# Fitting a helical minibinder to a Dyadobacter HMA domain

The starting design is a 91-residue minibinder that sets three helices against a mostly helical patch on its target, an HMA domain-containing protein from Dyadobacter. All structures and changes in binding described here are computed predictions, with no measurement to confirm them.

The target sequence, possibly one domain of the protein: MVEIFKTNVEKPNQARILINLIQLTFNGYAATFDLEDCDKVLRIKSADCEICAKSVIRVIRQSGFQAEILEDENQTTTLYSTKLSSLFQ

The starting binder: GIFDKVIDEFKELLKLIAKLGKPKEREIFAEAAPALFKRFVKAALKIASEVDDDEEFDEKADEKFKDLEEDLEEVIEEVKKEIKKEKKKKQ

Co-folded model of the target and the binder:
């Protein structure tokens, strides 16, 4: 199971610290950051259990950062793909 | 560096606390260890806000957390002694 969050985490060392915080706080979660993404994306993976997004957000906010669930953009991505395909026909 | 050692020691401490057979002792450590980890994280985030590269972070963390790392080693040894004492009584 995967949950994706938009954050305001900027620095790699901050991300490194937050990864360890999350993984120690929540048993079985694996955390990664994509700081090159404009949304400073946090990805949480869990093989065995449901991901509590609210608890993850709380932990990030208690650390002095912002986090929110990143909305699913699959429909928007599909629309752009379809539009690009029609232009090349 | 010391930051990574402290992380590993917290992981070990949490595993050891789970092995404590006496509920009162387990409860005391299970409450205290997360609180201490939270303070460590806040201090580490402050260092990270002041520096941009990993080597400078590790150097400052080595100085800042040396005493904490030593204290965690002592706590880990205390918990190991208690587990051994409990194991002997079960025989």
């Amino acid at each position: 199971m995967v949950e994706i969050f938009k954050t305001n985490v900027e620095k790699p060392n901050q991300a490194r610290i937050l990864i360890n915080l999350i993984q120690l706080t929540f048993n079985g979660y694996a955390a990664t950051f994509d700081l090159e993404d404009c949304d400073k994306v946090l990805r949480i993976k869990s093989a065995d259990c449901e991901i509590c997004a609210k608890s993850v957000i709380r932990v990030i906010r208690q650390s002095g950062f912002q986090a929110e669930i990143l909305e699913d953009e699959n429909q928007t991505t599909t629309l752009y793909s379809t539009k690009l395909s029609s232009l090349f026909q | 560096g010391i930051f990574d050692k402290v992380i590993d020691e917290f992981k070990e401490l949490l595993k050891l606390i789970a092995k404590l057979g006496k509920p009162k002792e387990r409860e005391i450590f299970a409450e205290a260890a997360p609180a201490l980890f939270k303070r460590f994280v806040k201090a580490a985030l402050k260092i990270a806000s002041e520096v941009d590269d990993d080597e400078e972070f590790d150097e400052k963390a080595d100085e800042k957390f040396k005493d904490l790392e030593e204290d965690l080693e002592e706590v880990i040894e205390e918990v190991k002694k208690e587990i051994k004492k409990e194991k002997k009584k079960k025989q």

Binder helix 2 supplies a nonpolar stripe, from Phe37 to Ala48, that meets target Ile17, Leu21, Leu24 and Phe65. Helices 1 and 3 bring Phe3 and Phe57 against target Ile17, while binder aspartates engage target Lys11, Asn13 and Arg16. Each round makes substitutions in the template, the best binder so far, and is compared with it.

## Along helix 2

What does Lys38Met/Ser49Asp do to the starting design?

Result: The modelled interface improves, and both substitutions enter the template. Binder Lys38 only grazes target Gln62, whereas methionine rests against target Leu21. Asp49 keeps serine's backbone hydrogen bond with target Lys11 and puts a negative charge near that lysine. Either change could help, and this round cannot separate them.

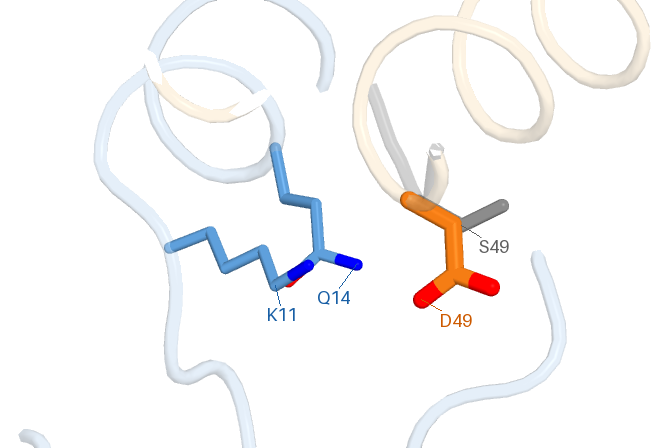
Ser49Asp beside target Lys11 and Gln14, with the old side chain gray, the new one orange and target residues blue. Here and below, any dashes link polar atoms that lie close in one sampled model; the text counts only contacts that most of the models share.

## Around target Asn13 and Ile17

How does Asp4Glu/Phe57Val fare?

Result: The modelled interface deteriorates sharply. Binder Glu4 fails to keep aspartate's salt bridge to target Arg16. Phe57 covers target Asn13 and Ile17, but the smaller valine scarcely reaches the former, and binder Ala48 also loses target Gln14. Both substitutions give up contacts, so neither can take the blame alone.

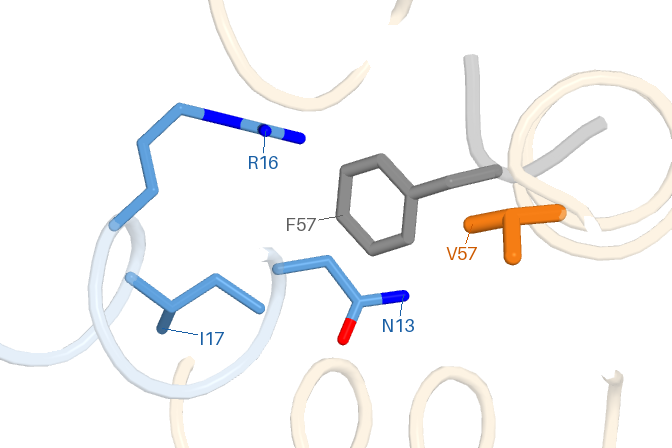
Phe57Val with target Asn13, Arg16 and Ile17.

What about Phe57Asp by itself?

Result: There is a large deterioration. The binder can no longer be placed reliably, so its new contacts are unknown. A short, charged side chain is probably a poor replacement for the ring beside target Ile17.

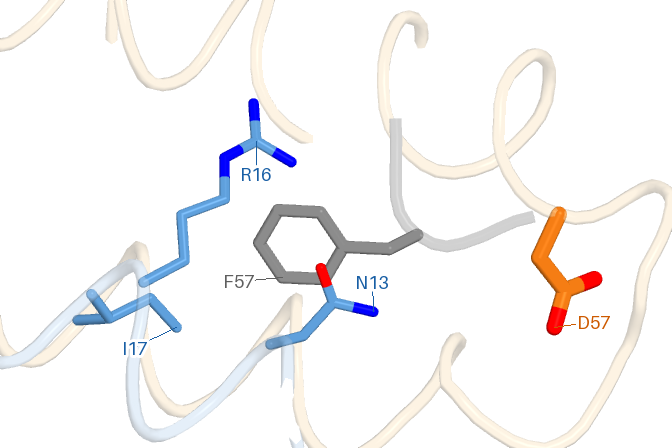
Phe57Asp laid onto the template's pose, with target Asn13, Arg16 and Ile17.

How does Phe57Glu compare with the template?

Result: Again the modelled interface deteriorates greatly, and the pose is uncertain. Glutamate reaches farther than aspartate but still ends in a charge. Together with valine, the acids suggest that this site needs both bulk and nonpolar surface.

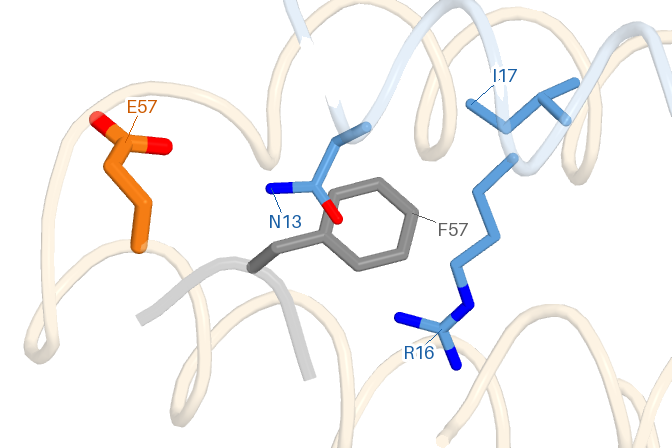
Phe57Glu overlaid on the template's pose, near target Asn13, Arg16 and Ile17.

## From target Asn20 to Leu24

What follows from Ile7Met/Asp52Thr?

Result: The pair brings a steep deterioration. Binder Met7 lies against target Asn20, as isoleucine does. Thr52, in the binder's loop, trades a salt bridge to target Lys11 for faint contact with that residue and target Asn13. The lost charge pair is a plausible cause, although methionine's different shape may also matter.

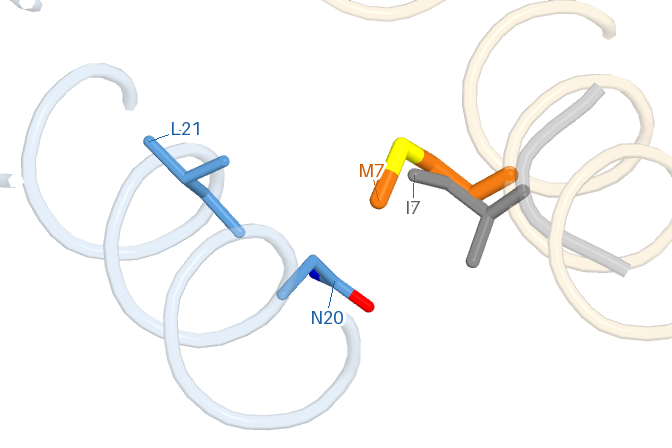
Ile7Met with target Asn20 and Leu21.

What is the effect of Met38Glu?

Result: The modelled interface deteriorates. Methionine's contact with target Leu21 disappears, and glutamate finds no lasting partner, suggesting that a nonpolar chain suits this spot. Elsewhere, binder Ala48 gains a backbone hydrogen bond with target Lys11, while binder Asp54 loses its hydrogen bond to target Asn13.

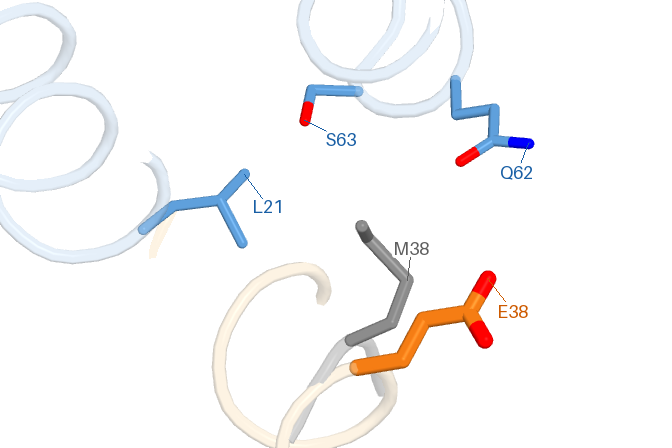
Met38Glu with target Leu21, Gln62 and Ser63.

Where does Leu14Gln/Lys42Glu lead?

Result: The modelled interface holds about level, and the template stays. Binder Gln14 replaces leucine's nonpolar contact with target Leu24 by a hydrogen bond to that residue's backbone. Glu42 gives up lysine's marginal contact with target Gln62, and binder Ala48 again gains a backbone hydrogen bond with target Lys11. These positions may be tolerant, or the effects may cancel.

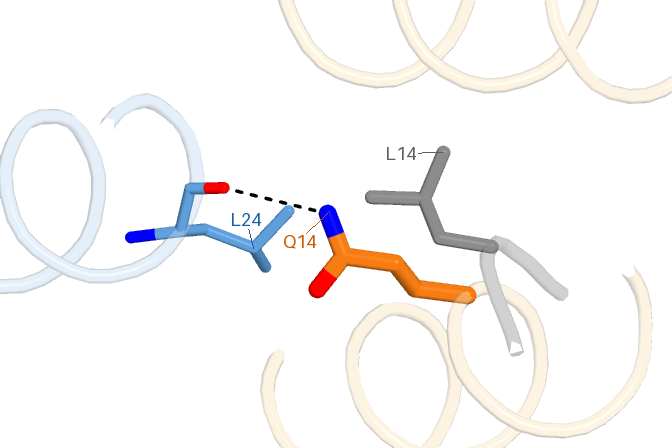
Leu14Gln beside target Leu24.

## The central patch and its polar rim

What happens with Leu45Trp/Phe57Tyr?

Result: The modelled interface deteriorates severely, leaving no dependable pose. In the template, Leu45 nestles among target Gln14, Ile17, Ser63 and Phe65. Tryptophan may overfill that space, or tyrosine's added hydroxyl may fit badly near target Asn13 and Ile17. Both explanations remain conjecture.

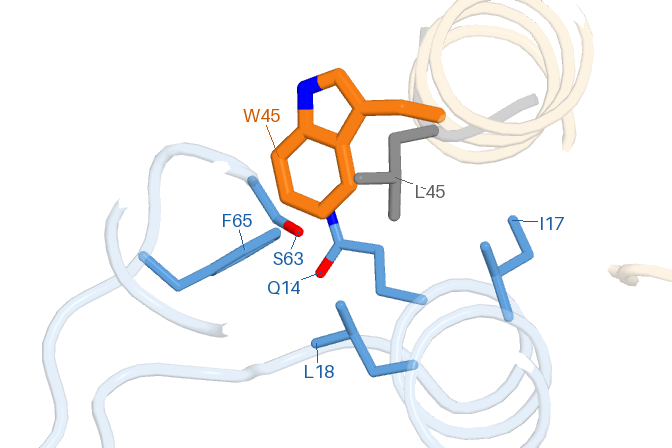
Leu45Trp laid onto the template's pose, among target Gln14, Ile17, Leu18, Ser63 and Phe65.

How does the design respond to Asp54Asn?

Result: Its modelled interface deteriorates. The amide is nearly the same size as the acid, yet the hydrogen bond to target Asn13 fades to a light touch and the binder shifts. On helix 2, Met38 gains target Gln62 and Ser63, and Leu45 forms a backbone hydrogen bond with target Gln14. On helix 1, Phe3 leaves target Arg16 and Ile17, and Asp4 loses its salt bridge. Those losses appear to outweigh the gains.

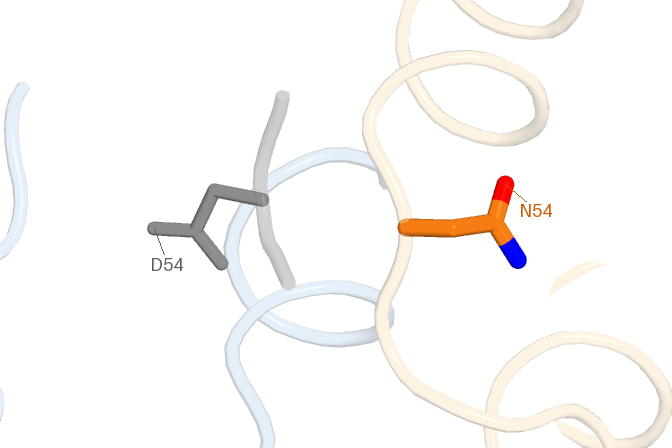
Asp54Asn, with the old binder laid onto the new pose.

And Asp54His?

Result: The modelled interface is essentially unchanged, so the template keeps aspartate. Histidine exchanges the hydrogen bond to target Asn13 for one to target Arg16, and also leans against that arginine. With the asparagine result, this suggests that a steady polar contact matters more here than negative charge.

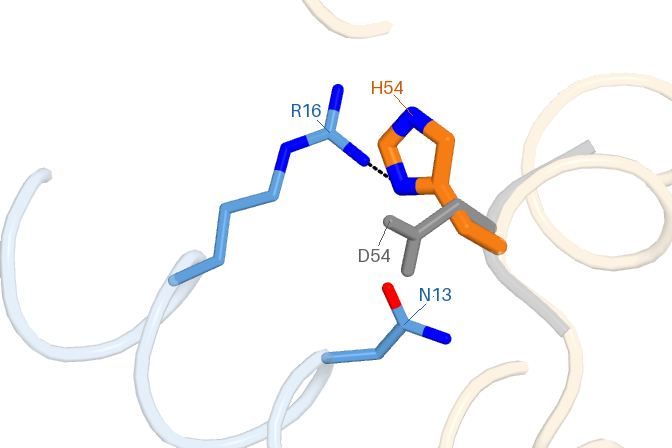
Asp54His with target Asn13 and Arg16.

What does Ile7His do on helix 1?

Result: A large deterioration follows. Both side chains sit against target Asn20, so the contacts do not explain the difference. Isoleucine's branched, nonpolar shape may matter, which would also fit the earlier round containing Met7.

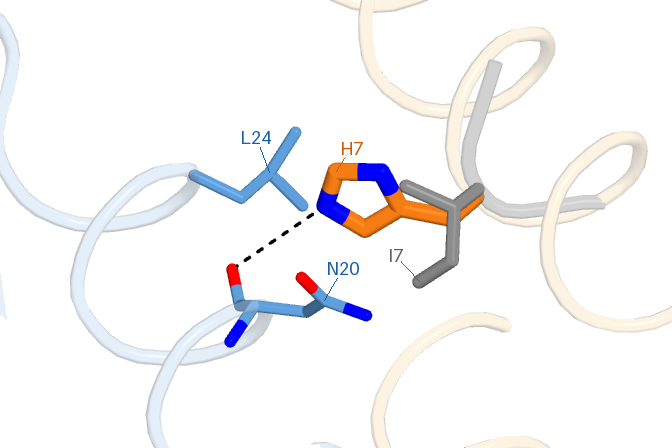
Ile7His with target Asn20 and Leu24.

What comes of Leu45Ala?

Result: The modelled interface deteriorates. Alanine retains target Phe65 but no longer reaches target Gln14, Ile17 or Ser63. Binder Met38 picks up target Gln62 and Ser63, apparently too little to make up for the space leucine vacates.

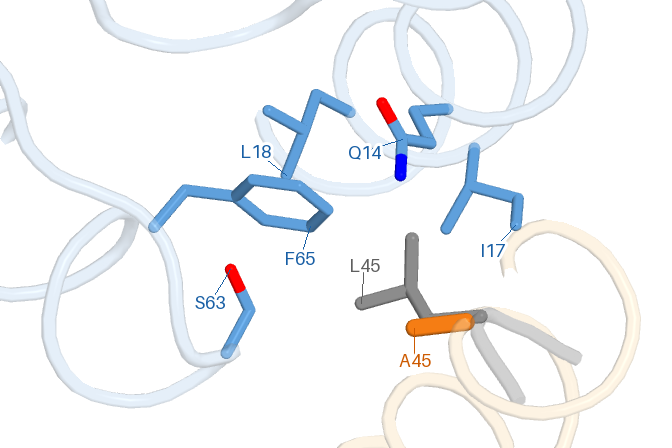
Leu45Ala among target Gln14, Ile17, Leu18, Ser63 and Phe65.

How does Lys42Arg/Phe57Tyr turn out?

Result: The modelled interface deteriorates heavily, and the binder's placement is unresolved. Binder Lys42 only brushes target Gln62 in the template, whereas Phe57 lies against target Asn13 and Ile17. Tyrosine is the likelier culprit, since both rounds containing it fare so poorly, but neither tests it alone.

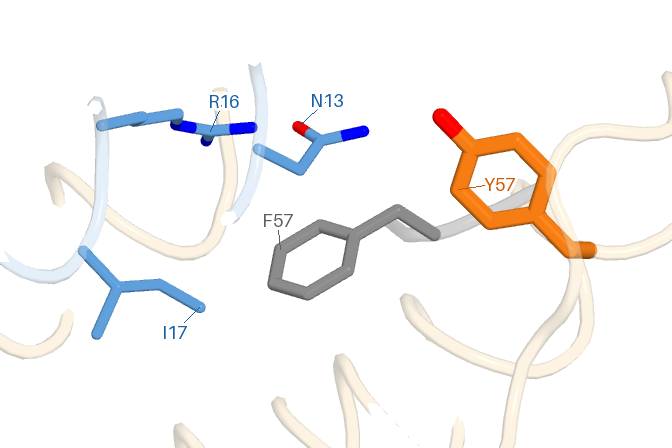
Phe57Tyr overlaid on the template's pose, with target Asn13, Arg16 and Ile17.

What does Leu45Asn change?

Result: Here too the modelled interface deteriorates. Asparagine keeps target Ile17 and Phe65 and hydrogen-bonds to the backbone of target Ser63, but both it and binder Ala48 lose target Gln14. Binder Met38 gains target Gln62 and Ser63, and Ala48 adds a backbone hydrogen bond with target Lys11. These additions probably cannot repay the cost of taking an amide out of water and losing leucine's fit.

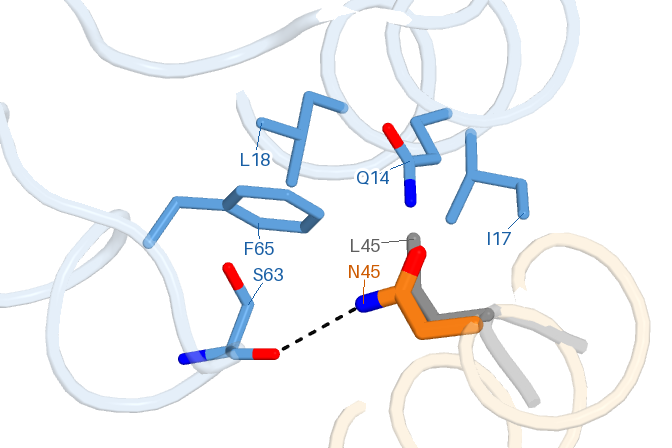
Leu45Asn with target Gln14, Ile17, Leu18, Ser63 and Phe65.

## Either side of the helix 2 stripe

What happens with Ala48Gln?

Result: The deterioration is large, and no trustworthy pose emerges. Alanine's methyl group sits directly against target Asn13 and Gln14, so there is probably too little room for glutamine.

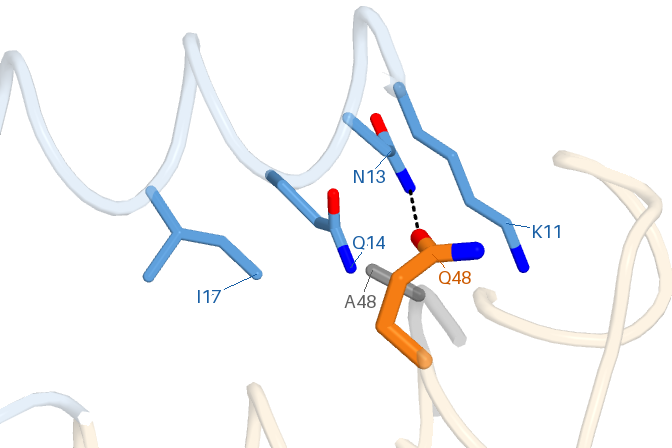
Ala48Gln laid onto the template's pose, near target Lys11, Asn13, Gln14 and Ile17.

How does Phe37Leu fare?

Result: The modelled interface improves, and Leu37 joins the template. Leucine keeps the ring's contacts with target Leu21 and Leu24. Binder Ile7 now reaches target Leu24 as binder Leu14 lets go of it, and binder Met38 gains target Gln62. The smaller side chain may let its neighbours settle more comfortably.

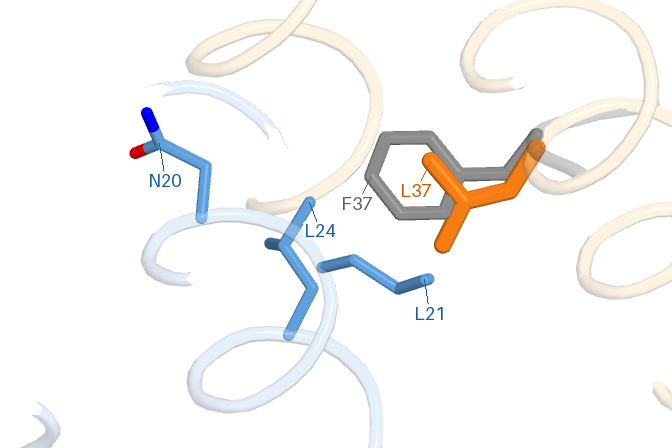
Phe37Leu with target Asn20, Leu21 and Leu24.

## The interface as a whole

The best design carries Phe37Leu/Lys38Met/Ser49Asp. Its modelled interface is confidently predicted and greatly improved over the start, and it includes a salt bridge between binder Asp49 and target Lys11.

Its sequence: GIFDKVIDEFKELLKLIAKLGKPKEREIFAEAAPALLMRFVKAALKIADEVDDDEEFDEKADEKFKDLEEDLEEVIEEVKKEIKKEKKKKQ

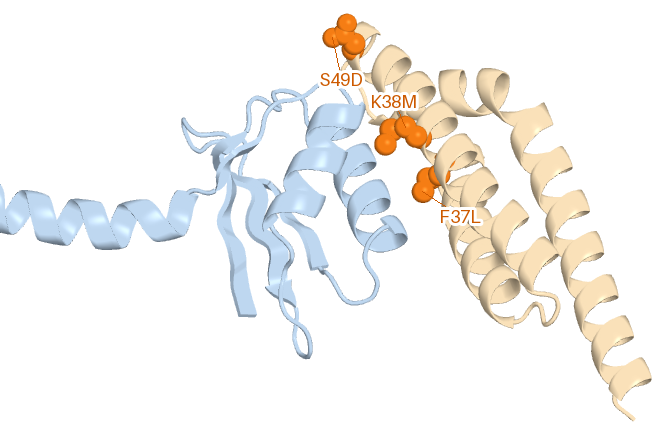
The final complex, with the target pale blue, the binder pale orange and side chains that differ from the start as orange spheres.

The predictions favor a closely fitted nonpolar core. On the binder, that means leucine at 37 and methionine at 38 beside target Leu21, leucine at 45 between target Ile17 and Phe65, and a small alanine at 48. Isoleucine at 7 and phenylalanine at 57 support this stripe from the other helices.

Around the core, they favor binder aspartates at 4 and 58 facing target Arg16, aspartates at 49 and 52 facing target Lys11, and a side chain at 54 that holds a hydrogen bond, as aspartate and histidine do. They argue against acids at 38 or 57, histidine at 7, asparagine at 54, a small or polar residue at 45, and extra bulk at 48.